Side-chain edits at the interface of a nanobody and a DUF2783 protein

The target, a DUF2783 domain-containing protein from Pseudomonadota, is represented by this sequence: MHLDTRLRLPDPDAFYEALIDMHRDLPDSESQLVNAKLVLLLANQIGDLDVLREAMALARSGAAVLEGAPGAPALQ

The starting nanobody (VHH) has the sequence: DVQLQESGGGSVQAGGSLTLSCTASGLSNGMYVTGWYRQAPGKERELIATIVSPRIIIYKDSVQGRFIITRDNTGDNTKSTVTLQMNRLKPEDTAVYYCNTEDLTPATDTWGQGTRVTVSS

Predicted complex (target, then binder):
């Protein structure tokens, strides 16, 4: 199966509010943990690794990555 | 049923190191998150380190850089060992340390009996 990138949430504002509330009063380490758990729970709900890999590729798109050692060519 | 056994506790002088182990048995297919908690006398239990996967590890700030959590992926599918290497120990690290394994599918968790760590100055 392929990732569906159309808007499917019926109420995105309500979802954003619930997501913010999930982090209420959490220190940074607990927030990282609940985010990791949420990703795993949602991934299990989807249950399709091809879809999940497409989502991961899209999420990584445009992220700043660490550069190689000094002097490393960009293409070799 | 999942069962946990902690080991490796004891007494050590400040600056020393200890390694705790948490062996889980009775595992099945599932998504398991394992963490170490500690409870000092008169204080609430606190989460100090969590391993969600071999590459997703979260530490409480007070132990970051001193404690290392790892999971042994060898052995049969019904067992797992999670290790907490504690370095540069301080008297404030004195506590009973508890291992917790949470199965996210279904949402249940299991606690060990606890192992005591005493750090003397």
């Amino acid at each position: 199966m392929h990732l569906d990138t159309r808007l499917r949430l019926p109420d995105p504002d309500a979802f954003y509010e619930a997501l913010i509330d999930m982090h209420r009063d959490l220190p940074d380490s607990e927030s990282q943990l609940v985010n990791a758990k949420l990703v795993l729970l949602l991934a299990n709900q989807i249950g399709d690794l091809d879809v999940l890999r497409e989502a991961m590729a899209l999420a990584r798109s445009g992220a700043a990555v660490l550069e190689g050692a000094p002097g490393a060519p960009a293409l070799q | 049923d999942v069962q946990l056994q902690e080991s490796g506790g004891g007494s050590v002088q400040a600056g020393g190191s200890l390694t705790l182990s948490c062996t889980a048995s009775g595992l099945s297919n599932g998504m398991y998150v394992t963490g170490w908690y500690r409870q000092a006398p008169g204080k609430e239990r606190e989460l100090i380190a969590t391993i969600v996967s071999p590459r997703i590890i979260i530490y409480k700030d007070s132990v970051q850089g001193r404690f290392i959590i790892t999971r042994d992926n060898t052995g049969d599918n019904t067992k797992s060992t999670v290790t907490l290497q504690m370095n540069r120990l301080k008297p404030e690290d004195t506590a009973v340390y508890y291992c917790n394994t949470e199965d996210l599918t279904p949402a249940t968790d299991t606690w060990g009996q606890g192992t005591r760590v005493t750090v003397s100055s």

The site is a helical surface of the target, where hydrophobic Leu33, Ala36 and Leu40 lie among polar Ser29, Gln32, Lys37 and Asn44. Both chains are numbered sequentially, without an antibody numbering scheme, and every edit is to the nanobody. All structures and effects on binding described here are computed rather than measured.

The first candidate combines Val52Pro, Ile58Gly and Leu104Phe, and its predicted affinity is lower than that of the start. Originally, Val52 in CDR2 rests on target Ala36, Ile58 covers target Ser29, Gln32 and Leu33, and Leu104 in CDR3 meets target Lys37 and Leu40. The model finds no reliable placement for the variant. Proline constrains the backbone, glycine removes a side chain and phenylalanine adds bulk, so any of them could be responsible.

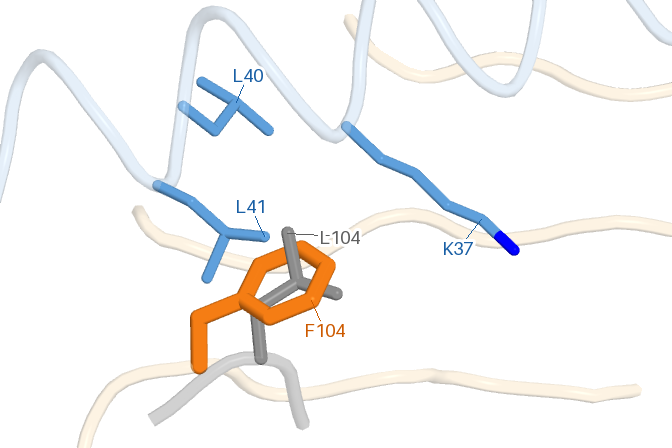
Leu104Phe beside target Lys37, Leu40 and Leu41, with the old side chain in gray, the new one in orange and target residues in blue. Dashes in these pictures mark polar contacts in a single prediction; the text goes by what most predictions agree on, which may be fewer bonds.

With Val33Ile in CDR1, predicted binding is essentially unchanged. The valine only grazes target Leu33, while the longer isoleucine lies against target Lys37. The added contact brings no evident benefit, and the starting sequence remains the best design so far.

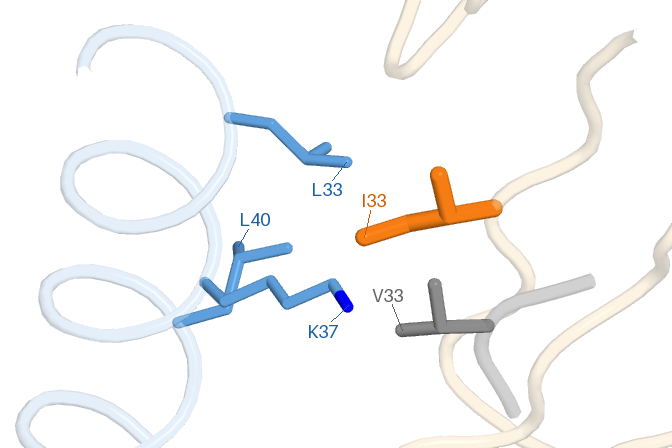
Val33Ile with target Leu33, Lys37 and Leu40.

Tyr59Leu, Glu102Tyr and Thr105Ile together also leave predicted binding about the same. Position 59 loses its faint contact with target Ser29, position 102 trades a salt bridge to target Lys37 for packing against it, and position 105 loosens on target Asn44. Binder Thr50 and Ile58 give up some packing, but framework Tyr37 and the backbone of framework Leu47 gain hydrogen bonds to target Glu30 and Ser29, respectively. Gains and losses may cancel, and the edits are not kept.

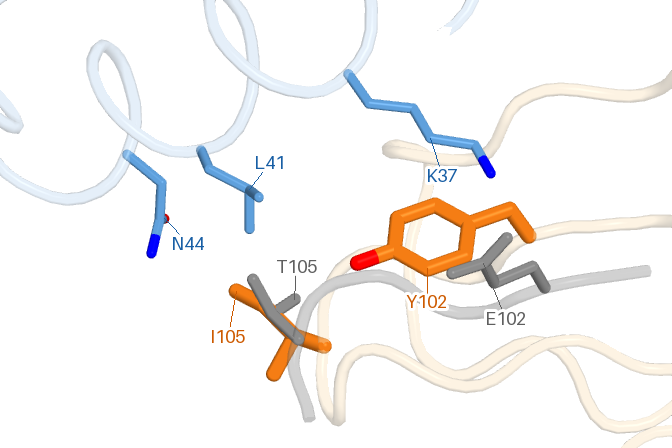
Glu102Tyr and Thr105Ile with target Lys37, Leu41 and Asn44.

A candidate carrying Thr50Ile, Ile58Leu and Thr105Ile is less likely to bind, by the model. The original residues contact target Leu33, the patch from Ser29 to Leu33, and Asn44, respectively, whereas the variant cannot be positioned with confidence. Since Thr105Ile was tolerated in the previous combination, suspicion falls on the CDR2 edits.

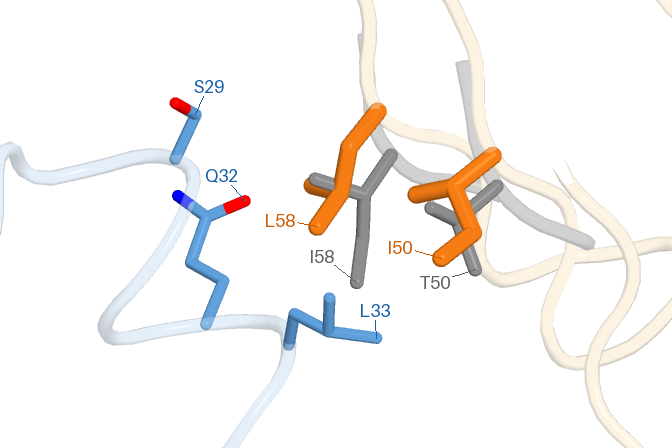
Ile58Leu and Thr50Ile with target Ser29, Gln32 and Leu33.

Val33Trp, Val52Met and Thr105Asp are jointly predicted to impair binding. Larger side chains replace the valines near target Leu33 and Ala36, and a charge replaces the threonine against target Asn44. No dependable complex emerges. Crowding and the cost of burying a carboxylate are both plausible causes.

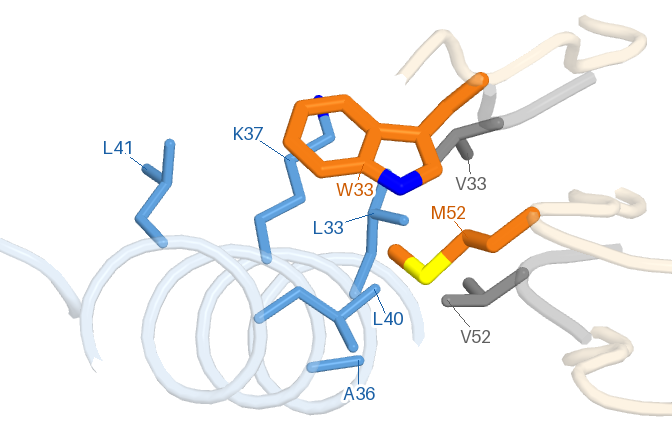
Val52Met and Val33Trp with target Leu33, Ala36, Lys37, Leu40 and Leu41.

Ile56Trp in CDR2 gives a large predicted gain. The isoleucine hardly reaches target Ala36, but the tryptophan lies across both Ala36 and Val39. Alanine's small side chain probably leaves a hydrophobic surface open for the broad indole ring. Framework Leu47 also settles against target Ser29 and Leu33, although binder Asp61 comes close to the like charge of target Asp28. This candidate becomes the best design so far.

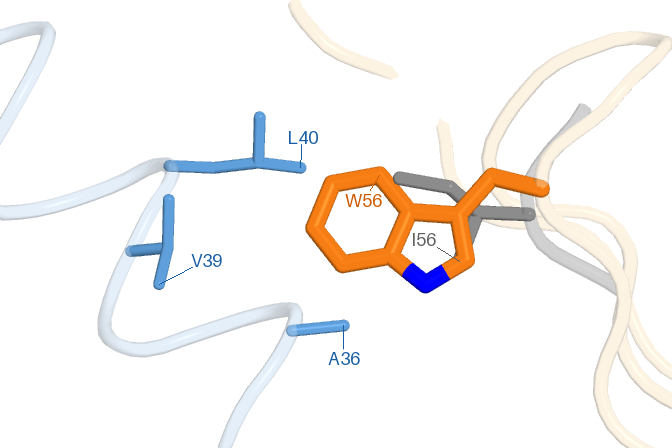
Ile56Trp with target Ala36, Val39 and Leu40.

On that background, Trp56Phe, Ile58Asn and Leu104Phe make predicted affinity much lower. The ring over target Ala36 and Val39 shrinks, the residue against target Ser29, Gln32 and Leu33 turns polar, and the one against target Lys37 and Leu40 grows. With no trustworthy structure for the variant, these effects cannot be separated.

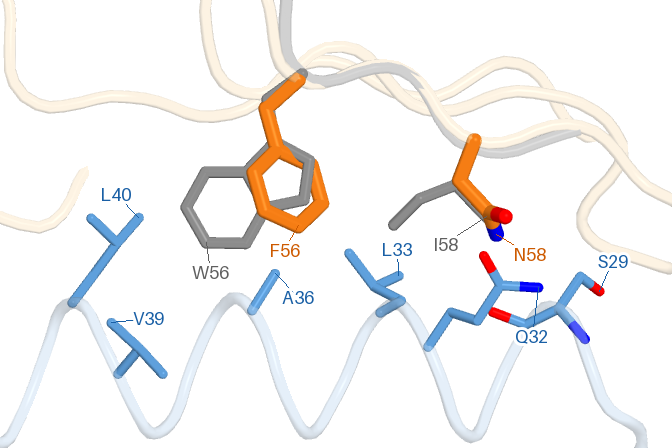
Ile58Asn and Trp56Phe, laid onto the earlier design's pose, with target Ser29, Gln32, Leu33, Ala36, Val39 and Leu40.

Pro106Arg in CDR3 has no appreciable effect on predicted binding. Neither side chain makes a lasting contact with the target, which probably explains why so great a chemical change is tolerated. Proline stays.

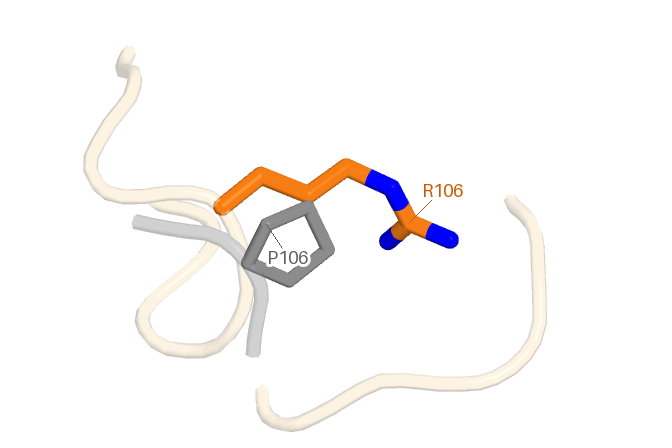
Pro106Arg, with no target residue near enough to be drawn.

For Thr105Leu, predicted binding is again about the same. In the best design so far, the threonine only brushes target Asn44. Leucine sits more fully against it, and binder Glu102 adds packing on target Lys37. The closer fit is not enough for the edit to be retained.

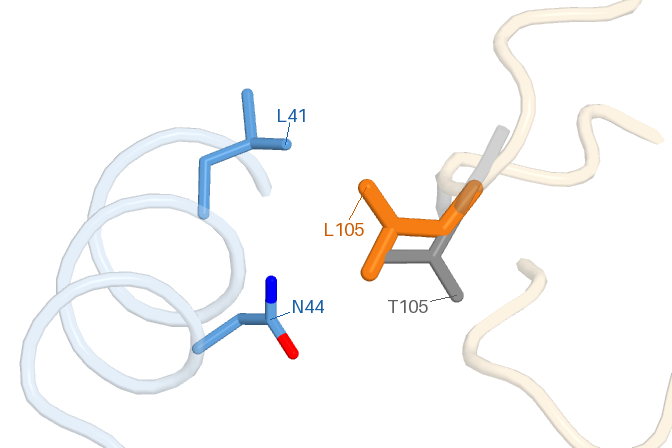
Thr105Leu with target Leu41 and Asn44.

Leu104Glu produces a large predicted loss. The leucine lies against target Lys37 and Leu40, and with glutamate the model cannot settle on a binding mode. A nearby lysine might seem to invite an acid, but the result suggests that this position needs nonpolar contact with the lysine's hydrocarbon stem and the neighboring leucine.

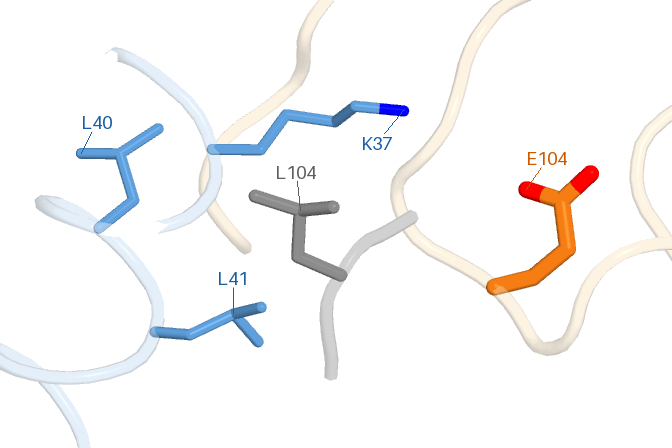
Leu104Glu, laid onto the earlier design's pose, with target Lys37, Leu40 and Leu41.

When Val52Ile, Leu104Val and Thr105Leu are combined, predicted affinity is higher. Ile52 touches target Ala36 and Leu40 as lightly as the valine did. Val104 keeps target Lys37 and Leu40 and adds Leu41, while Leu105 rests on target Asn44. The backbone of binder Leu47 gains a hydrogen bond to target Ser29, and binder Met31, Thr50 and Ile58 shed some packing. Thr105Leu alone was neutral, so the gain presumably involves the other edits or their combination. All three are carried into the new best design so far.

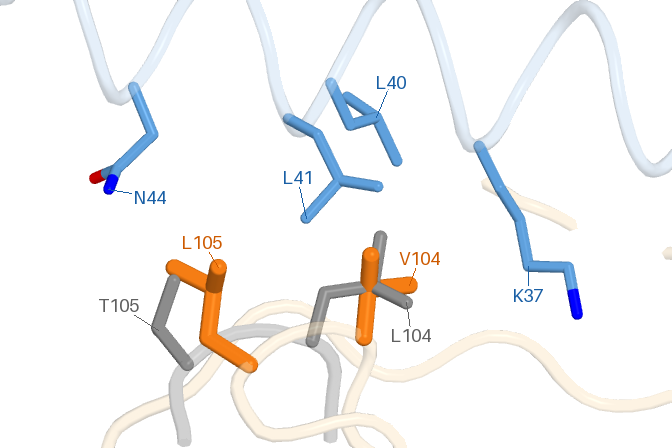
Leu104Val and Thr105Leu with target Lys37, Leu40, Leu41 and Asn44.

The candidate with Trp56Arg, Glu102Asp and Leu105Ser is far less likely to bind, by the model. It puts a charge in place of the ring on target Ala36, shortens the acid paired with target Lys37, and leaves a small polar group where leucine met target Asn44. Its placement is uncertain. Losing the tryptophan is a likely contributor, given its earlier effect, but is not tested alone here.

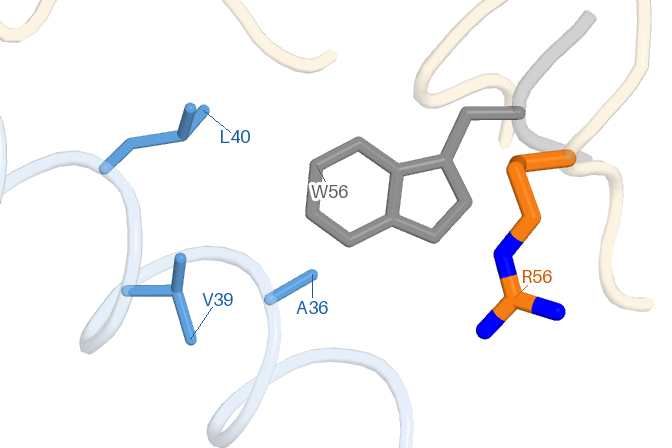
Trp56Arg with target Ala36, Val39 and Leu40.

Ile52Leu, Ile58Val and Leu105Thr are predicted to impair binding severely. Yet Leu52 sits more firmly on target Ala36 than the isoleucine did, Val58 still meets target Gln32, and Thr105 still meets target Asn44, which binder Met31 also regains. Binder Asp61 again approaches target Asp28, but that repulsion also accompanied the gain from Ile56Trp. The contacts do not explain the size of this loss.

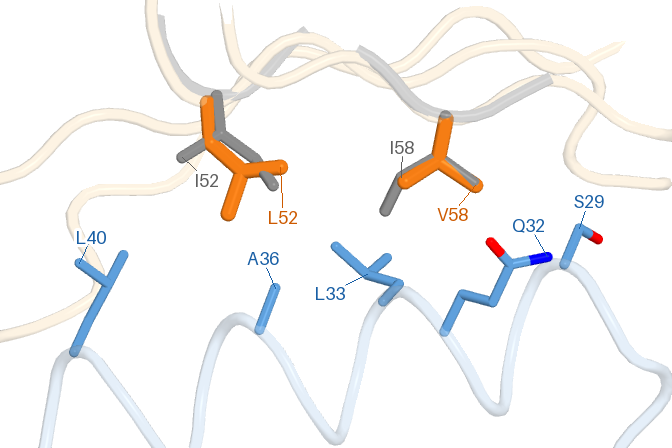
Ile58Val and Ile52Leu with target Ser29, Gln32, Leu33, Ala36 and Leu40.

With Met31His in CDR1, predicted binding is reduced. Methionine lies against target Leu40, whereas histidine holds no stable contact with the target. The more polar, less flexible side chain appears to be a poor partner for that leucine.

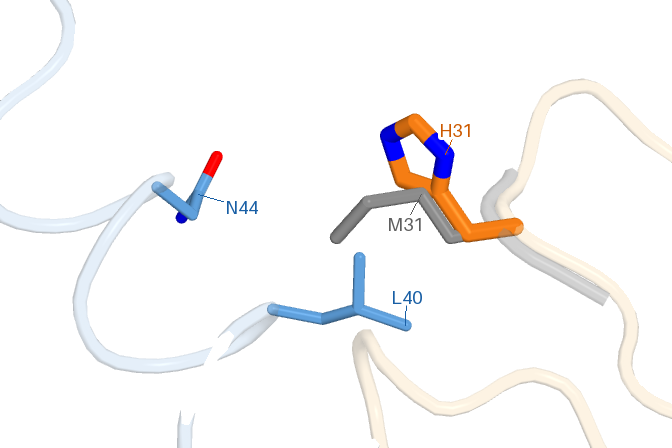
Met31His with target Leu40 and Asn44.

Pro54Arg, Asp103Asn and Thr108Ile together make little difference to predicted binding. None of these positions, the first in CDR2 and the others in CDR3, engages the target consistently before or after editing. The best design so far is unchanged.

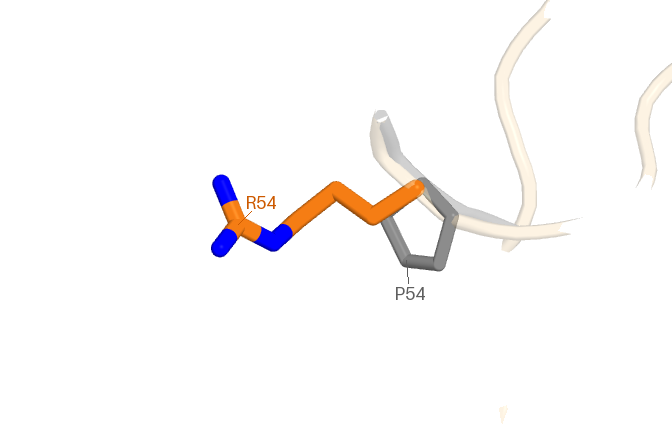
Pro54Arg, with no target residue within drawing range.

Val33Ile, tried on the current background, once more leaves predicted affinity about level. Light contact with target Leu33 and Leu40 gives way to fuller packing on Leu33 and Lys37, but binder Val104 loses its contact with that lysine. The edit seems to redistribute packing, and it is not adopted.

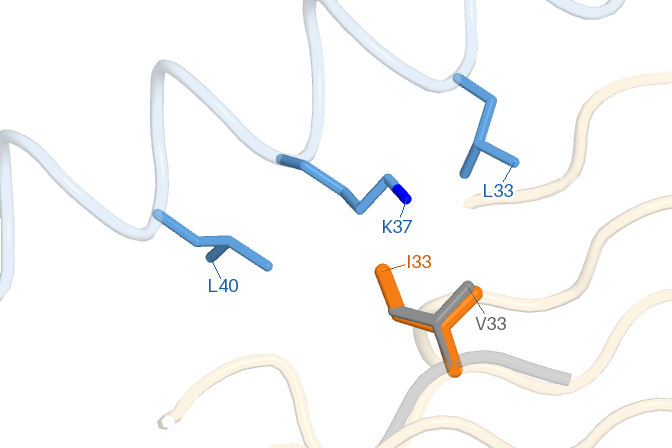
Val33Ile on the current background, with target Leu33, Lys37 and Leu40.

Met31Ile yields neither a clear predicted gain nor a loss. Isoleucine preserves the contact with target Leu40, which binder Trp56 now also reaches. Set beside the histidine result, this suggests that position 31 needs hydrophobic character more than methionine in particular. Methionine is nevertheless retained.

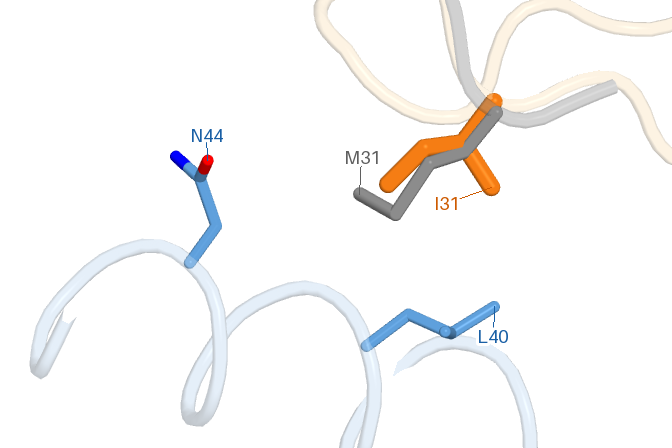
Met31Ile with target Leu40 and Asn44.

For Ile58Phe, Val104Trp and Leu105Val, predicted binding is greatly reduced. Phe58 extends from target Gln32 onto Leu33 and Ala36, Trp104 meets the same target residues as the valine, and Val105 slips back from target Asn44. Binder Met31 and Thr50 recover some packing, but framework Leu47 loses its hydrogen bond to target Ser29 and its packing on Ser29 and Glu30. The bulky rings may shift the nanobody away from that end of the site, though no single edit can be blamed.

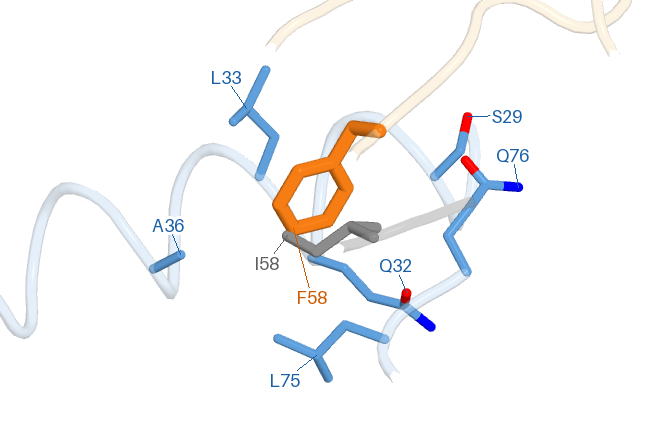
Ile58Phe with target Ser29, Gln32, Leu33, Ala36, Leu75 and Gln76.

Ile52Arg makes predicted affinity much lower. The isoleucine has only slight contact with target Ala36 and Leu40, yet arginine leaves the model without a credible complex. A long, charged side chain probably cannot be accommodated beside these nonpolar residues, so even a light contact can mark a sensitive position.

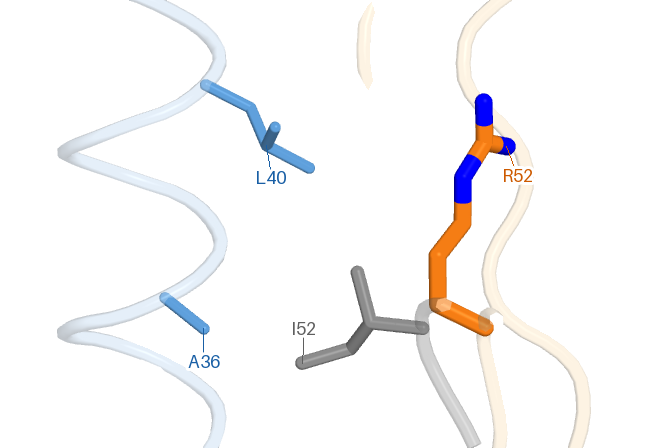
Ile52Arg with target Ala36 and Leu40.

The best design overall carries Val52Ile, Ile56Trp, Leu104Val and Thr105Leu. Its predicted binding is much improved over the start, and the modelled interface is moderately confident.

Its sequence is: DVQLQESGGGSVQAGGSLTLSCTASGLSNGMYVTGWYRQAPGKERELIATIISPRWIIYKDSVQGRFIITRDNTGDNTKSTVTLQMNRLKPEDTAVYYCNTEDVLPATDTWGQGTRVTVSS

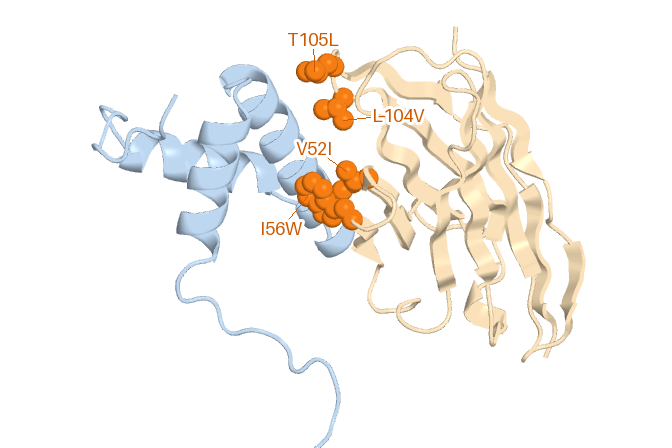
The final complex, with the target in pale blue, the binder in pale orange and the side chains that differ from the start as orange spheres.

Against this target, the predictions favor hydrophobic side chains fitted to the helical surface. The clearest preference is for tryptophan at binder position 56, over target Ala36. A compact aliphatic residue at 104 covers target Lys37, Leu40 and Leu41, and methionine or isoleucine at 31 covers target Leu40. Valine or isoleucine suits position 52. Ile58, against target Gln32, is best left alone, since every candidate altering it brings a predicted loss, although always in company with other edits.

Around this core, framework Leu47 packs against target Ser29, Glu30 and Leu33 and forms a backbone hydrogen bond to Ser29. Binder Leu105 meets target Asn44, and binder Glu102 forms a salt bridge with target Lys37, though neither appears indispensable. The predictions argue against arginine at 52, glutamate at 104 and histidine at 31, and less directly against aromatic bulk at 58 and 104. They show no benefit from the edits away from the interface, and additional contacts alone do not reliably raise predicted affinity.